User: How does an antibody hold a site where charged side chains lie right beside nonpolar and aromatic ones? The target is a Vibrio head-tail connector protein, and the binder is an Fv.

Target: MIELSEIKLQCRIEIEDTYEDRYLEMLLKAAQSYIDTFLNQKVRWDGSTGDIPLYHDIKLAVLMLIGHWYENREATTAINLKEVPLATNCLLEQYRVIQTGYLRDSV

Starting design: VH: EVQLVESGGGLVQPGGSLRLSCAASGFTIRRSAIHWVRQAPGKGLEWVGWIIVHIGFIDYADSVKGRFTISADTSKNTAYLQMNSLRAEDTAVYYCARMDSGDDYWGQGTLVTVSS VL: DIQMTQSPSSLSASVGDRVTITCRASQDINYDLAWYQQKPGKAPKLLIYSASYLESGVPSRFSGSGSGTDFTLTISSLQPEDFATYYCQQEDETPYTFGQGTKVEIK

This is the structural model for those sequences.
Amino acid sequence: MIELSEIKLQCRIEIEDTYEDRYLEMLLKAAQSYIDTFLNQKVRWDGSTGDIPLYHDIKLAVLMLIGHWYENREATTAINLKEVPLATNCLLEQYRVIQTGYLRDSV
Amino acid sequence: EVQLVESGGGLVQPGGSLRLSCAASGFTIRRSAIHWVRQAPGKGLEWVGWIIVHIGFIDYADSVKGRFTISADTSKNTAYLQMNSLRAEDTAVYYCARMDSGDDYWGQGTLVTVSS
Amino acid sequence: DIQMTQSPSSLSASVGDRVTITCRASQDINYDLAWYQQKPGKAPKLLIYSASYLESGVPSRFSGSGSGTDFTLTISSLQPEDFATYYCQQEDETPYTFGQGTKVEIK
């Protein structure tokens, strides 16, 4: 599972500072949804429901994505989900399911 | 002062459409997540959906998915709920709320009545 | 969808009473639970977020506890302004479902 303390470390927020906890959790849910959609399968985020485990590189991708969104929250330029950092997608590509449901030989 | 003001409610026939507005003041909507929550007369609260405005992330409750669309216009500091294919069970007071800080803010609500 | 079940559905109490309201989730939602107060004709007001953190401006007689599937809202000494309906809401996964509500009435 991904702890709020890990997200705070990524965003350089003191663990005792709870002012943005709800916002950070909303970013986490958005990142999980993005990744499930990108992979075309469901990750087991913090329960037993899902197709694959929360692998370490998926967890890293989540933290990078949240850090990116949090850093750009105050920017004057709008961002969207299509402007995800390249490194994030590289981490995720190996878990991507193609329409037939076969991962490794269908990529 | 932080305020959220819903508008656009009213009486509409089944199958009709209506657009609700959530005008924000005292903060910039681009830096917020905006939720829509509804309450049928005499009933409890039901989450409708949300938008994290600056990243454009949007999600909906299953009961409205495909019929309702959430959007935001940062130049007007306003979020919208476009409701299509309305049904009698969509009759409710609709609230918009900012739920992304230590201070929670809700609008006063706007009534939507779907009736023949 | 995650089902949220509140208990009791209603209760009668006197000023000064200790009031306890419970909320049960149909699956583990970690600490992702909020408590709201609603008075007739008014919008809901957040009391507690992340199961136990008091929202700014909420009196300290309100407290929240619990994790996983079982959560409790406690009002240590009921005041006249506390007669209202109380809702829990899970914020673990969309749709962010509410409990059915608990009405607290004057005895």

Advisor: It has to cover the nonpolar surface while finding partners for the charges it takes out of water. Initially, CDR-H2 covers M26, A30 and W69, while H:D100 pairs with R73, and H:D104 and L:E91 with R22. H: and L: mark the binder's heavy and light chains, each numbered sequentially; target residues have no prefix. Every structure here, and every rise, fall or lack of change, is computed rather than measured.

User: What do H:H54K and L:Y96F do together?

Advisor: Predicted affinity stays about level. H:H54 in CDR-H2 hydrogen-bonds to Y23 and the W69 backbone, whereas the lysine reaches the N72 backbone. L:Y96 only grazes K29, and the phenylalanine has no lasting contact. The pose shifts, giving L:E93 a salt bridge to K42 but costing contacts that include the H:D100 bridge to R73. The starting design remains the incumbent, the best so far.

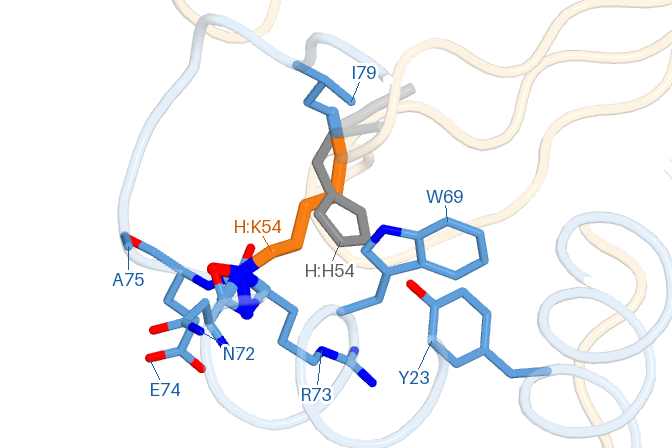
H:H54K near Y23, W69 and N72, with the old side chain gray, the new one orange and target residues blue. In every panel, a dashed line is a polar contact in that particular model; a bond that most other predictions lack is treated as absent in the text.

User: And H:D100R?

Advisor: The modelled interaction gets weaker. This CDR-H3 aspartate lies against Y23 and M26 and pairs with R73. An arginine would plausibly repel R73, though the variant has no reliable pose to confirm that.

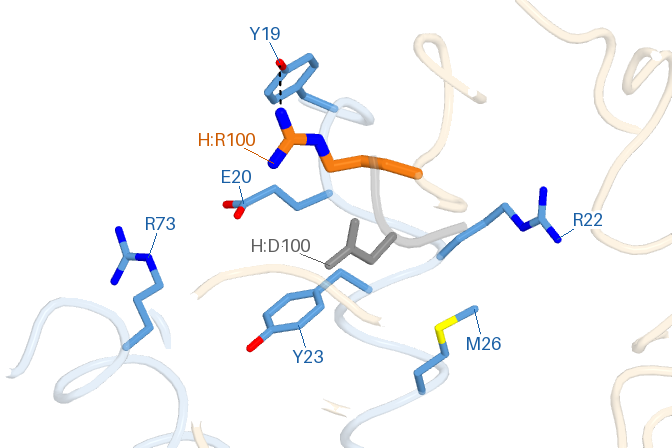
H:D100R with Y23, M26 and R73.

User: What about H:D104N with L:D92Q?

Advisor: Predicted affinity falls. Neutral amides replace the acids that bridge to R22 from CDR-H3 and to K29 from CDR-L3. Lost charge pairing is a likely cause, but the new pose is uncertain and neither substitution can be singled out.

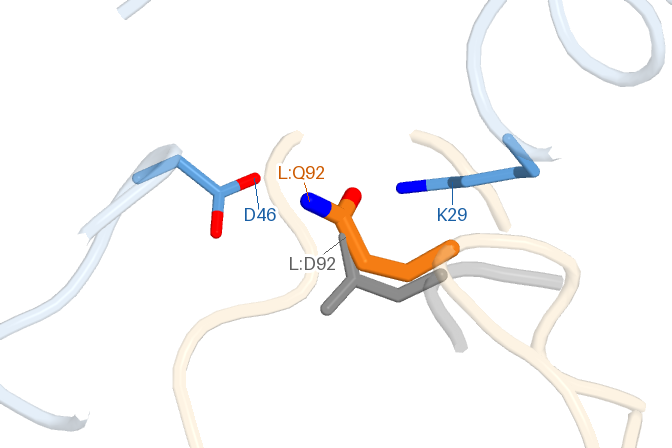
L:D92Q near K29 and D46, with the variant laid onto the earlier design's pose.

User: How does H:R31E fare?

Advisor: Predicted affinity rises, making this variant the incumbent. The CDR-H1 arginine's salt bridge to E74 goes, but the glutamate keeps the backbone hydrogen bond to R73 and rests against both R73 and E74. H:R30 also settles against A75, while L:D92 loses its bridge to K29. Less positive charge near R73 may help, although the contacts give no clear explanation.

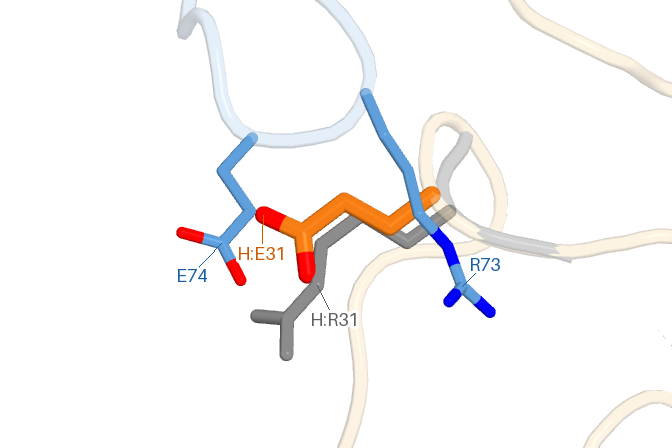
H:R31E beside R73 and E74.

User: What happens with L:Y49M and L:Y53W?

Advisor: They weaken the modelled interaction. Both tyrosines touch T18, and the framework residue L:Y49 hydrogen-bonds to it. The methionine lies against R22 instead, and the CDR-L2 tryptophan finds no stable partner. Letting go of T18 may contribute, as may the lost contact between H:D100 and M26.

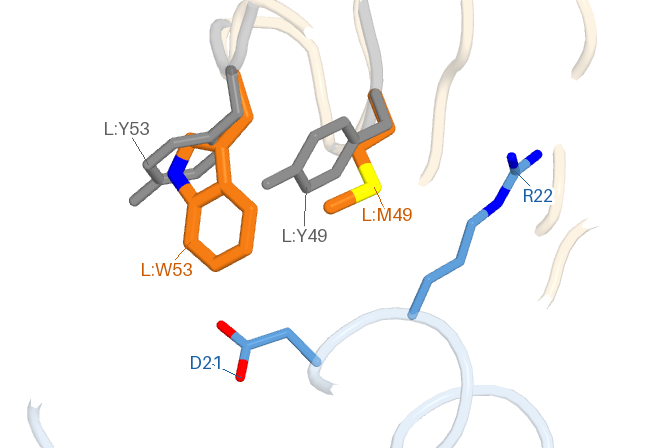
L:Y49M and L:Y53W near D21 and R22, with the old binder laid onto the new pose.

User: And L:D32L with L:Y49L?

Advisor: The modelled interaction gets stronger, and both substitutions are carried forward. In CDR-L1, L:D32 holds a negative charge close to E25, whereas leucine nestles against that residue. L:L49 exchanges the tyrosine's T18 contacts for R22. Relief of repulsion is a reasonable inference, but no variant isolates it.

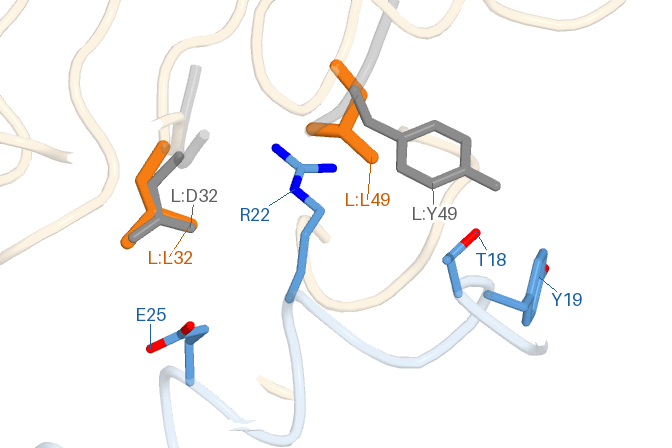
L:Y49L and L:D32L with T18, R22 and E25.

User: What comes of H:D100E plus H:D104E?

Advisor: Predicted affinity drops. The salt bridges to R73 and R22 survive, but H:S101 loses its contacts with Y19 and R22, and H:G102 its backbone hydrogen bond with Y19. The longer side chains probably displace the loop between them.

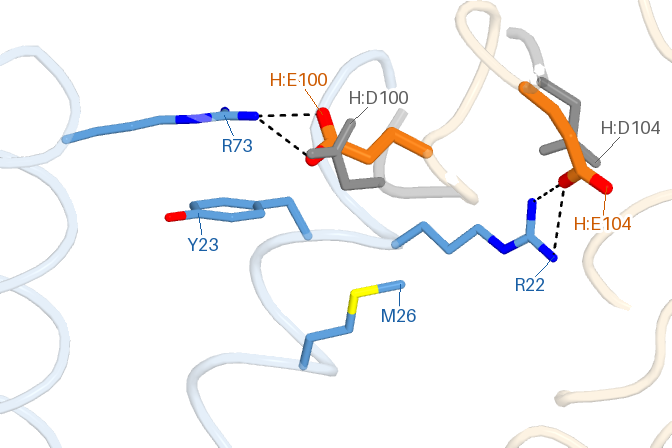
H:D100E and H:D104E with R22 and R73.

User: What does H:I55L do?

Advisor: It lowers predicted affinity. The CDR-H2 isoleucine sits against W69; leucine keeps that contact and adds L81. Elsewhere, a backbone hydrogen bond to R22 passes from H:S101 to H:M99. These changes do not readily explain the decline, though isoleucine's branching may fit better.

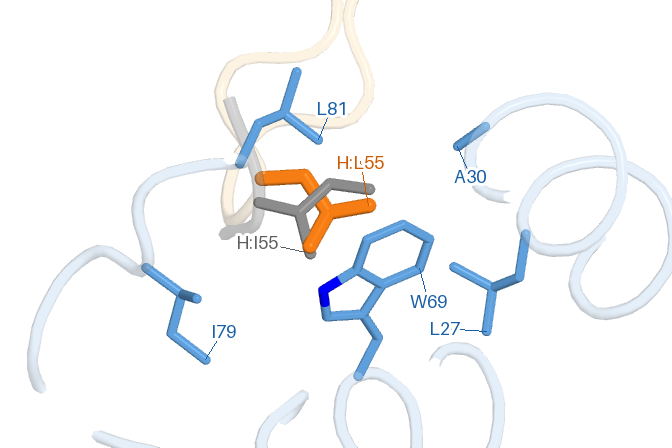
H:I55L near W69, I79 and L81.

User: How about H:D100N with L:D92P?

Advisor: The modelled interaction becomes far weaker, and no dependable pose emerges. Asparagine removes the charge that pairs with R73, while proline constrains a backbone that hydrogen-bonds to K29. Either could be costly.

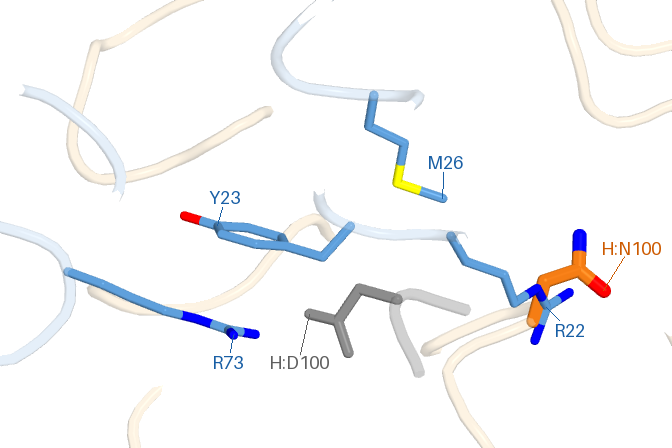
H:D100N near Y23 and R73, with the variant laid onto the earlier design's pose.

User: And H:F57L with L:D92Y?

Advisor: Predicted affinity goes down. H:F57 in CDR-H2 spans A30 and S33, but the smaller leucine reaches only A30. The tyrosine keeps the backbone hydrogen bond to K29 and adds a hydrogen bond to D46. Reduced coverage of the helix may outweigh that gain, though the effects cannot be separated.

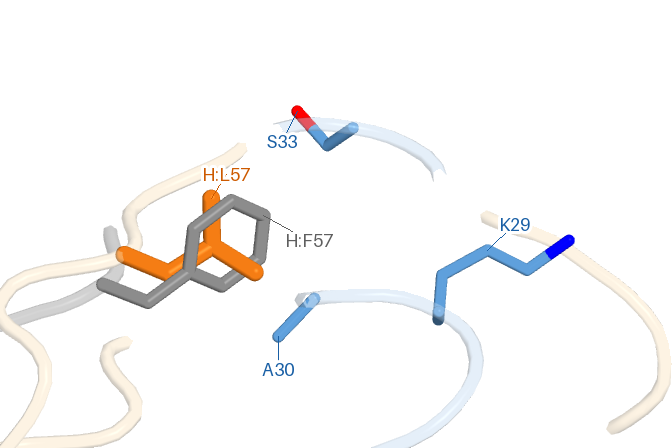
H:F57L with K29, A30 and S33.

User: What does H:D100N do alone?

Advisor: Predicted affinity falls sharply. The aspartate contacts Y23 and bridges to R73, whereas asparagine merely brushes R22 and Y23. H:S101 also loses its backbone hydrogen bond to R22. Since the side chains are similar in size, charge is the likely difference, and this substitution could by itself account for the large loss alongside L:D92P.

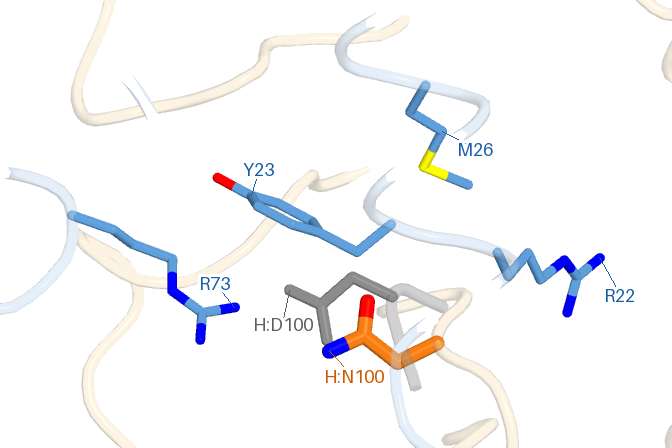
H:D100N with R22, Y23 and R73.

User: What about H:S101V and H:D104E?

Advisor: The result is a weaker modelled interaction. Valine still touches Y19 but lacks the serine's backbone hydrogen bond to R22, and glutamate retains the R22 bridge. Nearby, H:D103 loses its hold on Y19. Both variants containing H:D104E thus shed Y19 contacts, suggesting that length matters here, although neither isolates it.

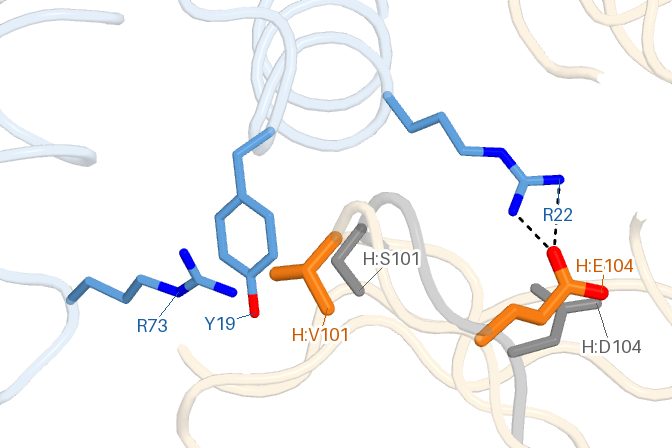
H:S101V and H:D104E near Y19, R22 and R73.

User: And H:I52L with H:D100G?

Advisor: There is a large fall in predicted affinity. In CDR-H2, leucine adds Y23 to the isoleucine's contacts with M26 and L27. Glycine, however, gives up the R73 bridge and only skims the target, while H:S101 loses its Y19 and R22 contacts. Given the result for H:D100N, the missing carboxylate is the likelier cause.

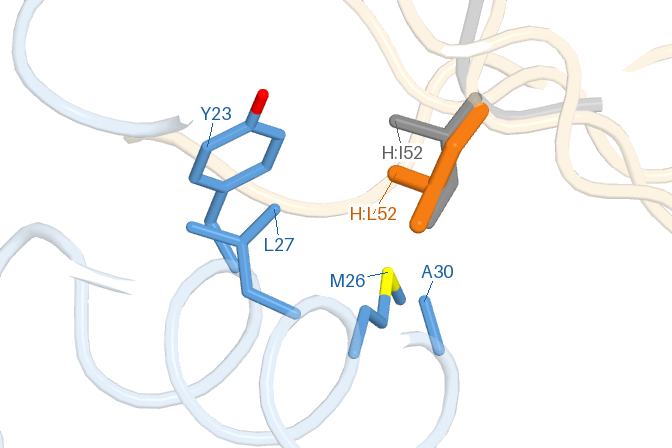
H:I52L with Y23, M26 and L27.

User: What follows from L:Y53K and L:E93D?

Advisor: Predicted affinity rises, and this variant becomes the incumbent. L:Y53 has no lasting contact by this stage, whereas lysine hydrogen-bonds to T18. In CDR-L3, L:E93 hardly reaches K29, but the shorter aspartate lies against it and forms a salt bridge. Either new polar contact, or both, may supply the gain.

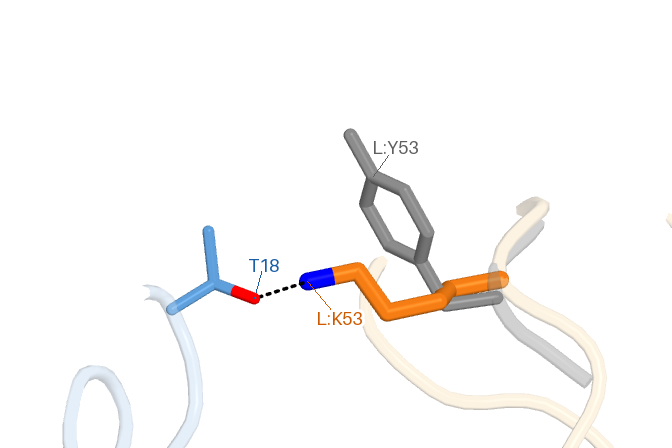
L:Y53K beside T18.

User: How does L:Y31Q turn out?

Advisor: The modelled interaction is essentially unchanged, so the incumbent stays. Neither side chain at this CDR-L1 position keeps contact with the target, which probably explains the tolerance.

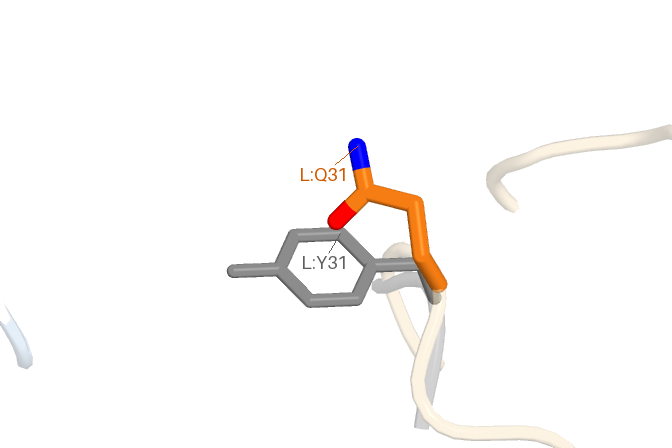
L:Y31Q, with no target residue close enough to be drawn.

User: And H:M99Y with L:L49Y?

Advisor: Together they weaken the modelled interaction. H:M99 in CDR-H3 only grazes R22 and M26, while tyrosine presses against both. L:Y49 contacts R22, as the leucine does. Meanwhile, H:S101 trades hydrogen bonds with Y19 and R22 for one with R73, and H:D103 no longer rests on Y19. The added bulk may distort the loop.

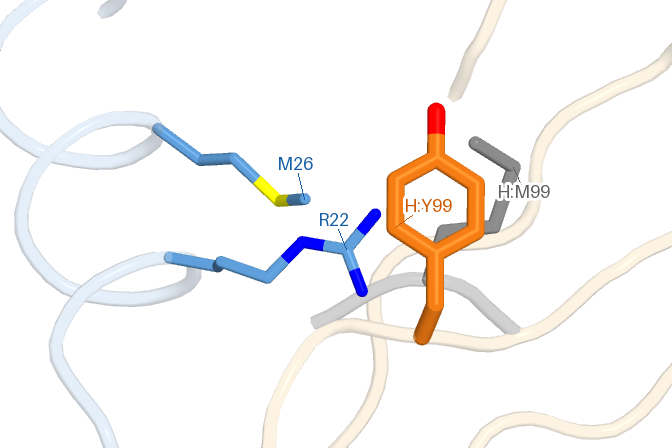
H:M99Y with R22 and M26.

User: Which design is best overall, and what does this target want?

Advisor: The best carries H:R31E, L:D32L, L:Y49L, L:Y53K and L:E93D, and its modelled interaction is far stronger than the starting design's.

Final design: VH: EVQLVESGGGLVQPGGSLRLSCAASGFTIRESAIHWVRQAPGKGLEWVGWIIVHIGFIDYADSVKGRFTISADTSKNTAYLQMNSLRAEDTAVYYCARMDSGDDYWGQGTLVTVSS VL: DIQMTQSPSSLSASVGDRVTITCRASQDINYLLAWYQQKPGKAPKLLILSASKLESGVPSRFSGSGSGTDFTLTISSLQPEDFATYYCQQEDDTPYTFGQGTKVEIK

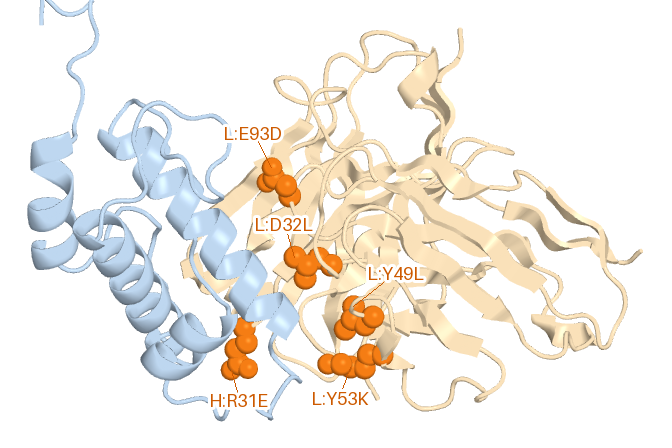
The whole final complex, target pale blue and binder pale orange, with side chains that differ from the start as orange spheres.

The predictions favor acids facing the target's positive charges: most clearly H:D100 at R73, along with H:D104 and L:E91 at R22, and L:D93 at K29. They also prefer glutamate to arginine at H:31. In CDR-H3, short aspartates and the small H:S101 and H:G102 appear to preserve the fit around Y19 and R22.

The favored design covers M26, L27, A30 and W69 with the nonpolar H:W50, H:I52, H:I55 and H:F57. On the light chain, it places leucines against E25 and R22, and a hydrogen-bond donor, L:K53, at T18, though these gains come from paired substitutions.

Above all, the predictions argue against neutralizing or reversing the charge of H:D100. They also disfavor leucine at H:55 and, less certainly, longer acids or extra bulk in CDR-H3, a smaller side chain at H:57, and an acid beside E25.